# Changing a minibinder against a bacterial MaoC family dehydratase

The target is a bacterial MaoC family dehydratase, or possibly one domain of it. Its site consists of a helical surface beside an exposed β-strand edge.

Target sequence: MTAPTSTSLVGTELPDLHPDEVTRATLALFAGASGDHNPIHIDTDAARAAGFDDVLAHGMLSMAFLGRLVTSWVPLGAVRSLKARFSAMTPVHARPHCTGRVTAVEQGADGELLARIALAVRLADGTLTVRGEAVVAADSLPTT

Starting binder, 75 residues: MEIEVLIAEKVKVDEDKNEVTIKYFKGEKQKTKTYKLDRVNAFKLEGNYTIKDMEGEFFFVGKDNLEEIKKLIKQ

Co-folded model of the target and the binder:
């Protein structure tokens, strides 16, 4: 007998997310709200002096996009971890594309079934800016 | 290089002590941190309420804690 349970989830591509364009206003408001005032995110002259074409997003803005992506699938209370590694800068005016794919379903210490989800953020040109991973309660995921 | 966002289970503001206490999970362990209010920033970001400390840790805060986190958000 094969259990038709959450282990059939592996390989599932979860609904994606297209956040709004990262505008200069987006970056300014995030800098004020977060307290991260590094001028490379705010001041075009400073960004160019540092060797960039223009201002670029805080890495934590990309984490926020991933948080929004994950909470579009499950309630926040079902999230057990959310981690990311940054691999490229997100420039101003980017239109990021956020995706998730279930890579594993495994039993946690309390017998809870956990889904491991590979996350990615890409620019319109295909550049991978963030590679991440979420672990969520498997029974919280939407069925296809 | 790798960043982890923590999920706040419970947030409690003590205005008399000028403090906020965050209960959260890290792995299987429940942990608690307490901050003076001027040592954190609280804001709404992409649909989630967030608390950031001075060390760069981020906590996502769920709907059950909205009344408490609104005490932190500067208007």
């Amino acid at each position: 007998m094969t259990a038709p349970t959450s282990t059939s989830l592996v390989g599932t591509e979860l609904p994606d997310l297209h956040p709004d364009e990262v505008t200069r206003a987006t970056l300014a408001l995030f800098a004020g709200a977060s307290g991260d005032h590094n001028p490379i995110h705010i001041d075009t002259d400073a960004a160019r002096a540092a060797g960039f074409d223009d201002v670029l997003a805080h890495g934590m803005l990309s984490m926020a996009f991933l948080g929004r992506l994950v909470t579009s699938w499950v309630p926040l209370g079902a999230v057990r971890s959310l981690k990311a590694r940054f691999s490229a800068m997100t420039p101003v005016h980017a239109r990021p594309h956020c995706t998730g794919r279930v890579t594993a379903v495994e039993q946690g210490a309390d017998g809870e079934l956990l889904a491991r989800i590979a996350l990615a953020v890409r620019l319109a040109d295909g550049t991978l800016t963030v590679r991440g991973e979420a672990v969520v309660a498997a029974d919280s995921l939407p069925t296809t | 290089m790798e960043i982890e966002v923590l999920i706040a289970e419970k947030v409690k503001v003590d205005e008399d002590k000028n403090e906020v206490t965050i209960k959260y999970f890290k792995g299987e362990k429940q942990k608690t941190k307490t901050y003076k209010l001027d040592r954190v920033n609280a804001f709404k970001l992409e649909g989630n309420y967030t608390i950031k400390d001075m060390e760069g840790e981020f906590f996502f805060v769920g709907k059950d804690n909205l009344e408490e986190i609104k005490k932190l958000i500067k208007q």

The first strand of the binder pairs with the target's strand at L82 and A84, while other binder strands face the helices. All structures and binding changes here are computed, with none measured in the laboratory. Each step is made from, and compared with, the best design so far, called the reference.

## Step 1: F to Y at position 25

Predicted affinity is essentially unchanged. Neither ring holds a steady target contact from this site in the binder's second strand, so the added hydroxyl apparently finds no partner. The starting design remains the reference.

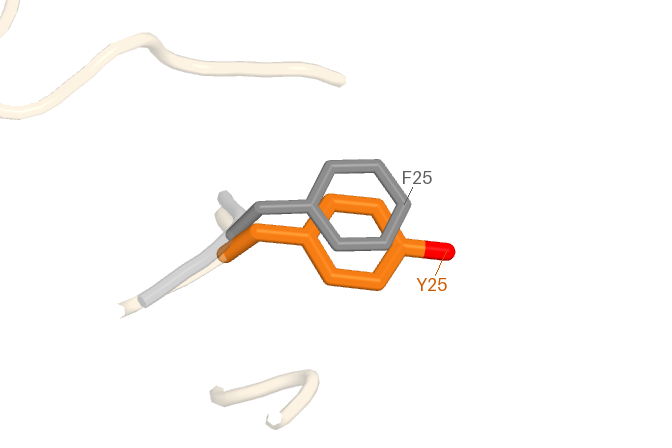
F to Y at position 25, with no target residue near enough to draw; close-ups show old side chains in gray, new ones in orange and target residues in blue. Each close-up shows one of several predicted models, with close polar atoms joined by dashes; the text follows the consensus of the predictions, so the two can differ.

## Step 2: M to Y at position 1, V to I at position 5, I to W at position 7, E to H at position 46

Predicted affinity decreases sharply, and the binder can no longer be placed reliably. In the reference, V5 lies against target M63, I7 against target L76 and V79, and loop residue E46 forms a salt bridge with target R68. Crowding along the paired strand or loss of that charge pair could be responsible.

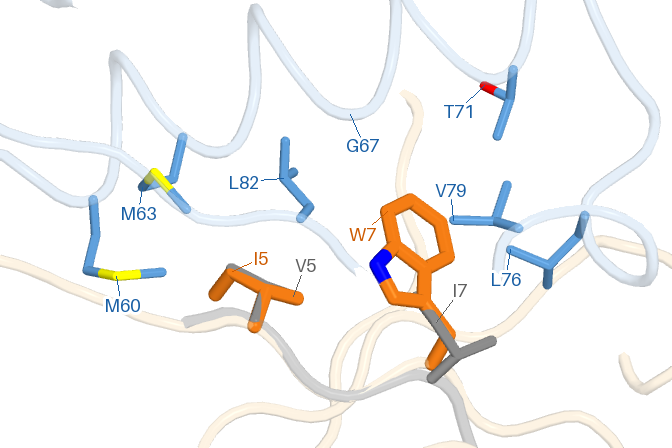
I to W at position 7 and V to I at position 5, with target M63, L76 and V79.

## Step 3: E to R at position 28, N to S at position 48

The predicted effect is negative. Binder loop residue 28 loosens its contact with target A109, and the shorter serine in the fifth strand loses asparagine's faint contacts around target G67. Either change may matter, and both are dropped.

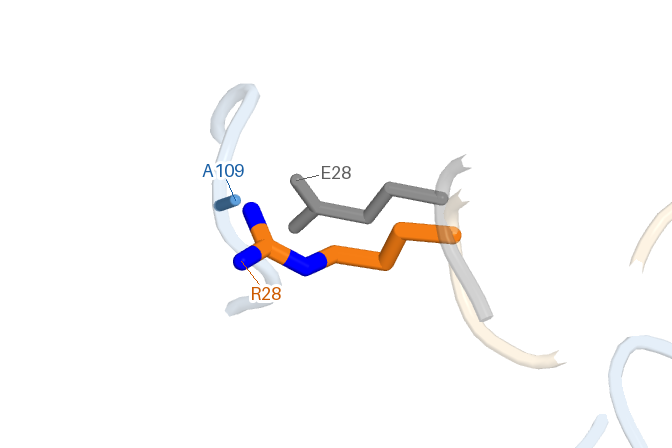
E to R at position 28, beside target A109.

## Step 4: E to K at position 46

This variant is a poorer predicted binder. Glutamate rests on target A64, F65 and R68 and pairs with the arginine's positive charge. Lysine lies against target L61 and F65 instead. Losing the salt bridge, with no other charge pair to replace it, is a likely cause. E46 stays.

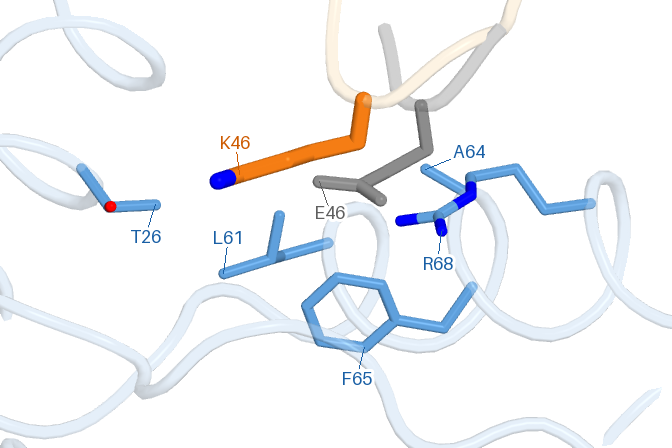
E to K at position 46, among target L61, A64, F65 and R68.

## Step 5: E to P at position 2, N to D at position 41

The predicted effect is neutral. Proline gives up contact with target K83 and only grazes A84 and R85, while aspartate in the binder's fourth strand leaves target S34. Those side-chain contacts seem dispensable here, but the reference stands.

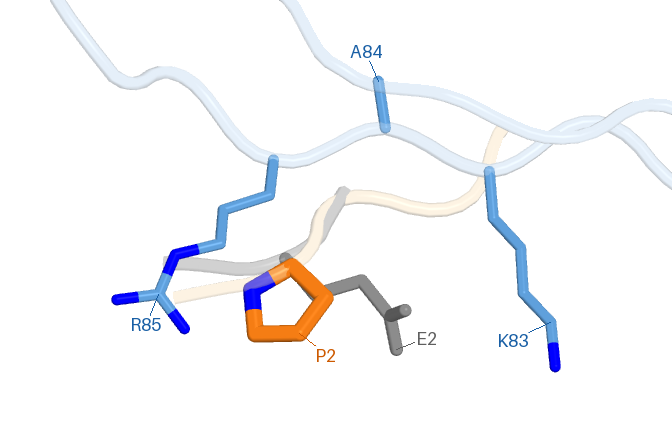
E to P at position 2, near target K83, A84 and R85.

## Step 6: F to Y at position 25, N to L at position 48

Predicted affinity increases. Binder Y25 again has no steady contact, while L48 settles against target G67, which asparagine only brushed. Glycine leaves room on a helix surface that a nonpolar side chain can cover. Since the tyrosine alone was neutral, leucine probably supplies the gain. Both changes enter the reference.

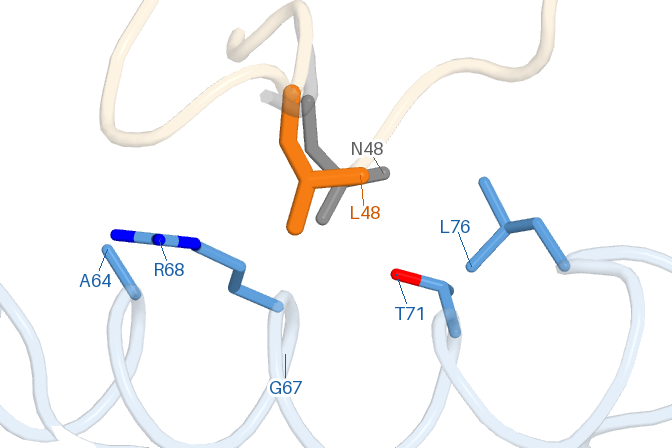
N to L at position 48, with target A64, G67, R68, T71 and L76.

## Step 7: E to D at position 2, E to H at position 46

The pair is computed to be unfavorable. Binder D2 gains a salt bridge with target R85, but H46 trades the one with R68 for a hydrogen bond and leaves A64 and F65. The new charge pair may not repay that loss, and neither change is kept.

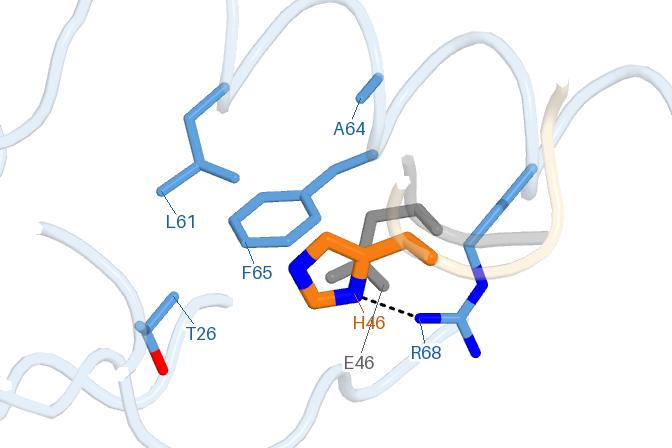
E to H at position 46, with target A64, F65 and R68.

## Step 8: I to K at position 7, F to M at position 58

The predicted effect is strongly negative. Binder K7 hydrogen-bonds to the backbone of target G77, but leaves V79 and brings its positive charge near R80, plausibly a poor exchange on a nonpolar patch. In the sixth strand, M58 still touches target M60, though without an aromatic face. The individual costs cannot be separated.

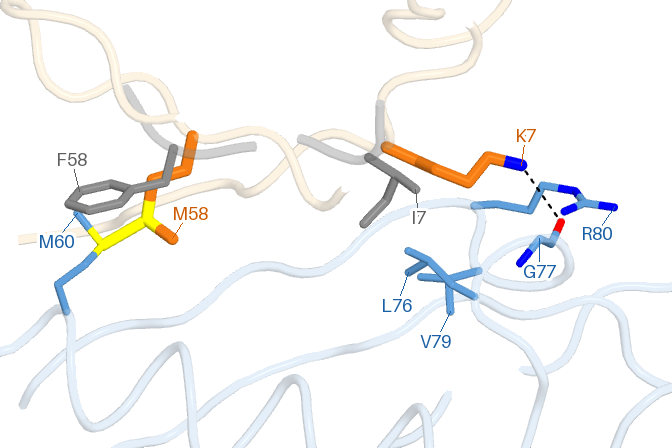
I to K at position 7 and F to M at position 58, with target M60, L76, V79 and R80.

## Step 9: I to M at position 3

This variant is a better predicted binder. Both residues keep the backbone hydrogen bond to target A84 and the contact with F86, but methionine also reaches target G59 and M63. Its long, flexible, nonpolar chain seems to fill the space between strand and helix more fully. M3 joins the reference.

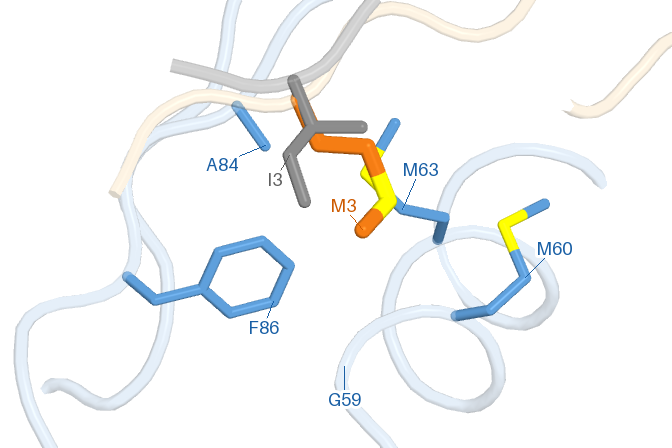
I to M at position 3, among target G59, M63, A84 and F86.

## Step 10: M to S at position 1, E to D at position 2, L to G at position 48, K to E at position 52

Predicted affinity decreases greatly, leaving no dependable model of the complex. Glycine removes the side chain covering target G67, and glutamate cannot donate the hydrogen bond that binder K52 gives to the backbone of target S34. The shorter residues at the binder's start, beside target R85 and F86, may also contribute.

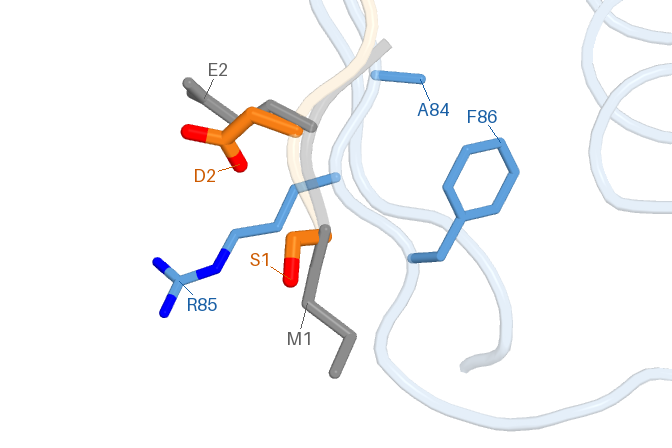
M to S at position 1 and E to D at position 2, by target A84, R85 and F86.

## Step 11: M to V at position 3, V to T at position 5, E to K at position 46, F to H at position 60

This set is computed to be highly unfavorable, and the binding arrangement becomes uncertain. It shortens one side chain facing target M63, makes another polar, and reverses the charge beside R68. It also puts a polar ring where binder F60 covers target G67 and L76. No single cause can be picked out.

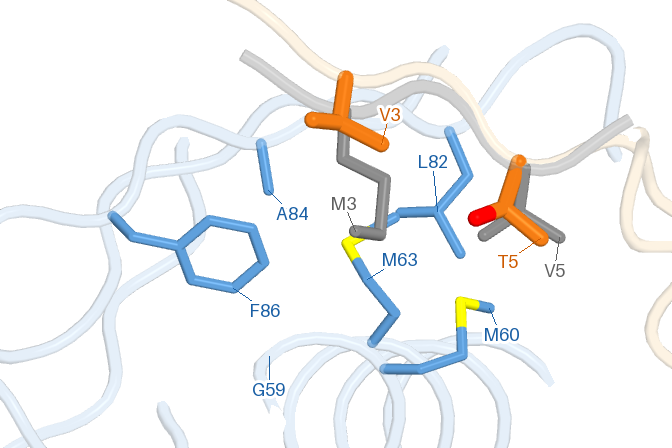
M to V at position 3 and V to T at position 5, with target M63, L82 and F86.

## Step 12: F to L at position 43, E to Y at position 46

The result is a much poorer predicted binder. In the binder's fourth strand, F43 spans target F30, A33 and S34, whereas leucine reaches only A33. Y46 merely skims target R68, with no salt bridge. Weakening both holds on the helices probably explains the large drop.

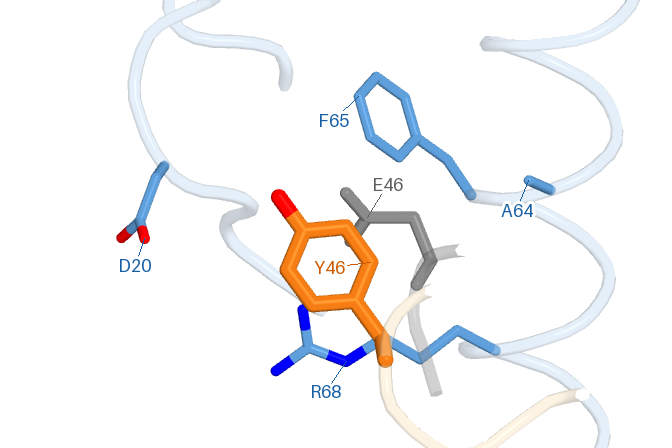
E to Y at position 46, near target A64, F65 and R68.

## Step 13: M to Q at position 3, E to R at position 46

Predicted affinity decreases steeply. Binder Q3 keeps the strand pairing but sets a polar amide against nonpolar target M63 and F86. R46 hydrogen-bonds to target T26, yet sits near the like charge of R68. Both mismatches may contribute, and the reference is retained.

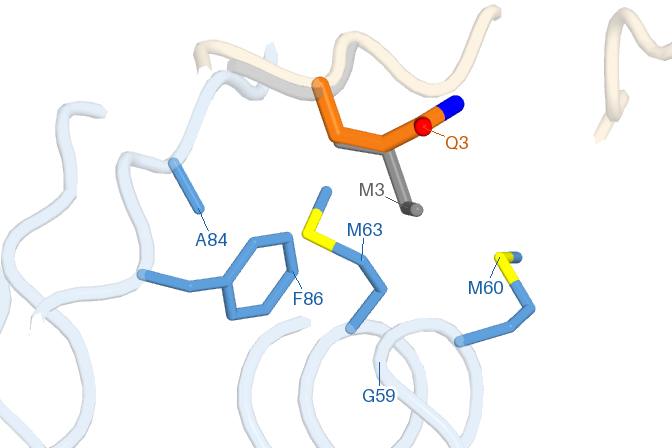
M to Q at position 3, with target G59, M63, A84 and F86.

## Step 14: V to D at position 5, E to D at position 28, E to S at position 46, F to Q at position 58

The predicted effect is severely negative, with no trustworthy placement of the binder. Charged or polar groups replace the nonpolar side chains facing target M63 and M60, serine cannot form a salt bridge with R68, and the residue beside A109 is shortened. Their separate effects are unknown.

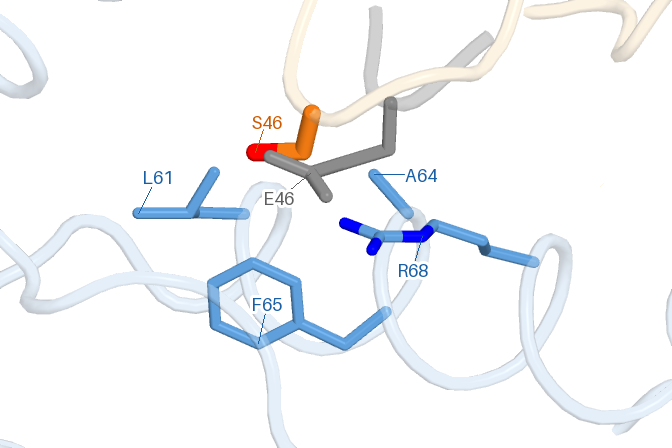
E to S at position 46, with target L61, A64, F65 and R68.

## Step 15: E to Y at position 2, E to F at position 46

These changes are computed to be unfavorable. Binder Y2 shifts from target R85 to K83. F46 lies against target L61, A64, F65 and R68 but has no charge to pair with the arginine. Broader contact does not appear to make up for losing the glutamates, so both remain.

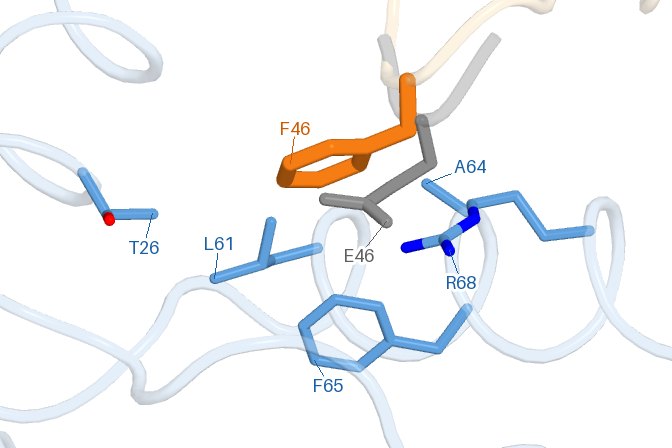
E to F at position 46, among target L61, A64, F65 and R68.

## Step 16: F to Y at position 58, K to N at position 74

The predicted effect is positive. Binder Y58 keeps a ring on target M60 and also reaches F30, while binder L45 gains contact with that methionine. Position 74, in the binder's helix, has no steady contact before or after. Tyrosine is thus the likelier contributor, although it is not tested alone. Both changes are carried forward.

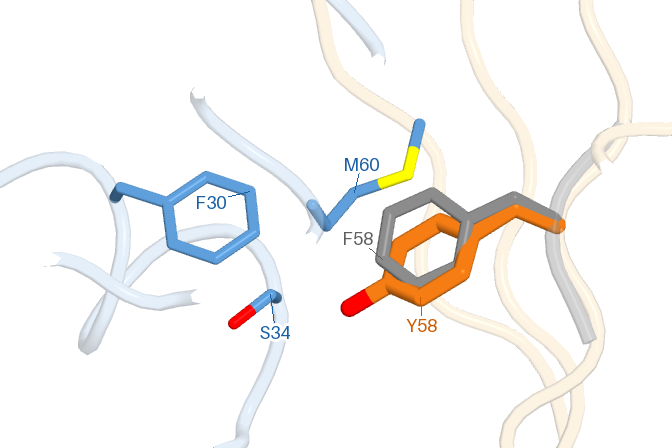
F to Y at position 58, with target F30, S34 and M60.

## Step 17: M to V at position 3, V to A at position 5, F to M at position 43, L to T at position 48

This combination is a far poorer predicted binder. V3 and A5 keep their backbone hydrogen bonds, but both lose target M60 and M63. M43 retains the old ring's partners, and T48 moves from target G67 to A64 and R68. The result suggests that strand pairing needs support from side chains that reach the helix.

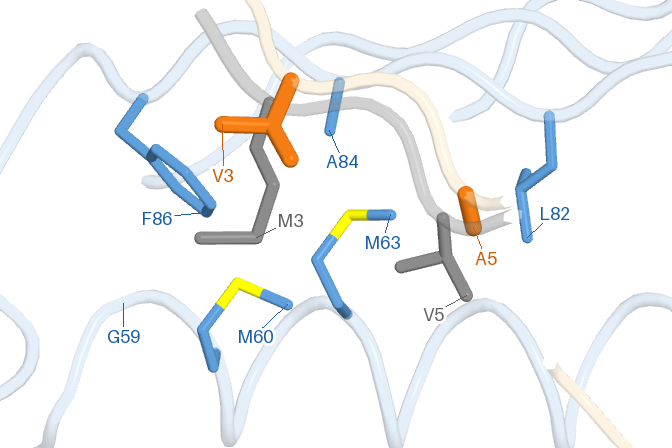
M to V at position 3 and V to A at position 5, with target M60, M63, L82 and F86.

## Step 18: L to G at position 6, E to Q at position 9, L to F at position 45, M to R at position 54

Predicted affinity increases. In the binder's fourth strand, L45 touches target F30, M60 and A64, whereas the larger F45 spreads over T26, L29, F30 and L61, a mostly nonpolar surface. Q9 lightly meets the target around V79, and positions 6 and 54 have no steady contact. The ring may help, but credit belongs to the set, which becomes the reference.

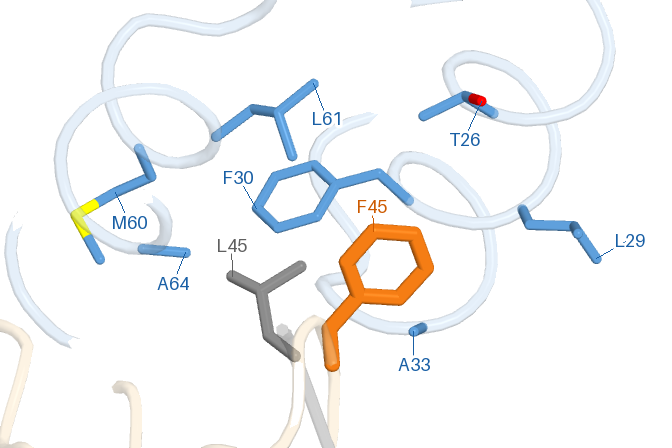
L to F at position 45, with target T26, L29, F30 and L61.

## Step 19: F to G at position 45, E to K at position 46

Predicted affinity stays about the same. Glycine loses all the ring's contacts, and binder K46 sits near the like charge of target R68 but forms a salt bridge with D20. Perhaps glycine lets the loop adjust to reach this partner, which lysine lacked in step 4. The contacts do not fully explain the tolerance, and the reference is unchanged.

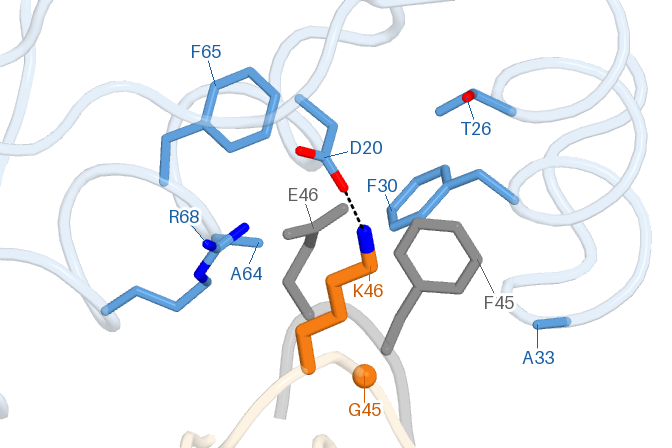
E to K at position 46 and F to G at position 45, with target D20, F30 and R68.

## The resulting design

The best design comes from step 18. It is a far better predicted binder than the start, with a confidently modelled interface, and carries M3, G6, Q9, Y25, F45, L48, R54, Y58 and N74.

Final sequence: MEMEVGIAQKVKVDEDKNEVTIKYYKGEKQKTKTYKLDRVNAFKFEGLYTIKDREGEYFFVGKDNLEEIKKLINQ

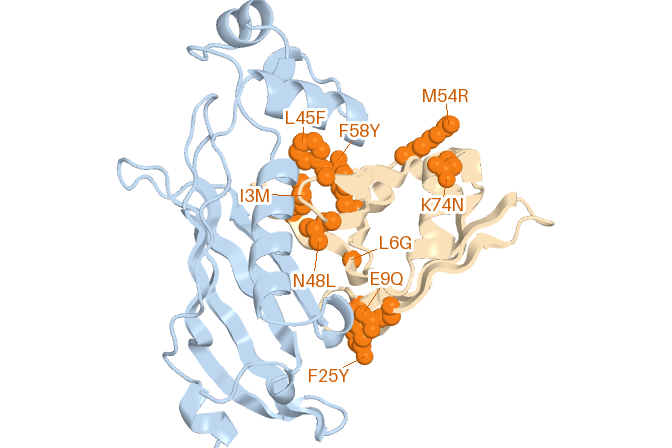
The final complex, with the target pale blue, the binder pale orange and side chains that differ from the start as orange spheres.

## What this target wants from a binder

The predictions favor a binder strand paired with target L82, A84 and F86 and backed by nonpolar side chains. Methionine at binder position 3 and valine at 5 reach target M60 and M63, while isoleucine at 7 covers L76 and V79.

Over the helices, they favor aromatic rings at binder positions 43, 58 and 60, and leucine at 48 against target G67. Phenylalanine fits at 45, though it is not indispensable. Glutamate at 46, paired with target R68, is the best-supported charge: every variant replacing it loses predicted affinity except the one in which lysine, next to glycine, reaches target D20.

The predictions argue against shrinking the nonpolar anchors or making them polar or charged, although that evidence comes from combined changes. A new hydrogen bond or salt bridge is no assurance of a predicted gain when an established contact is lost with it.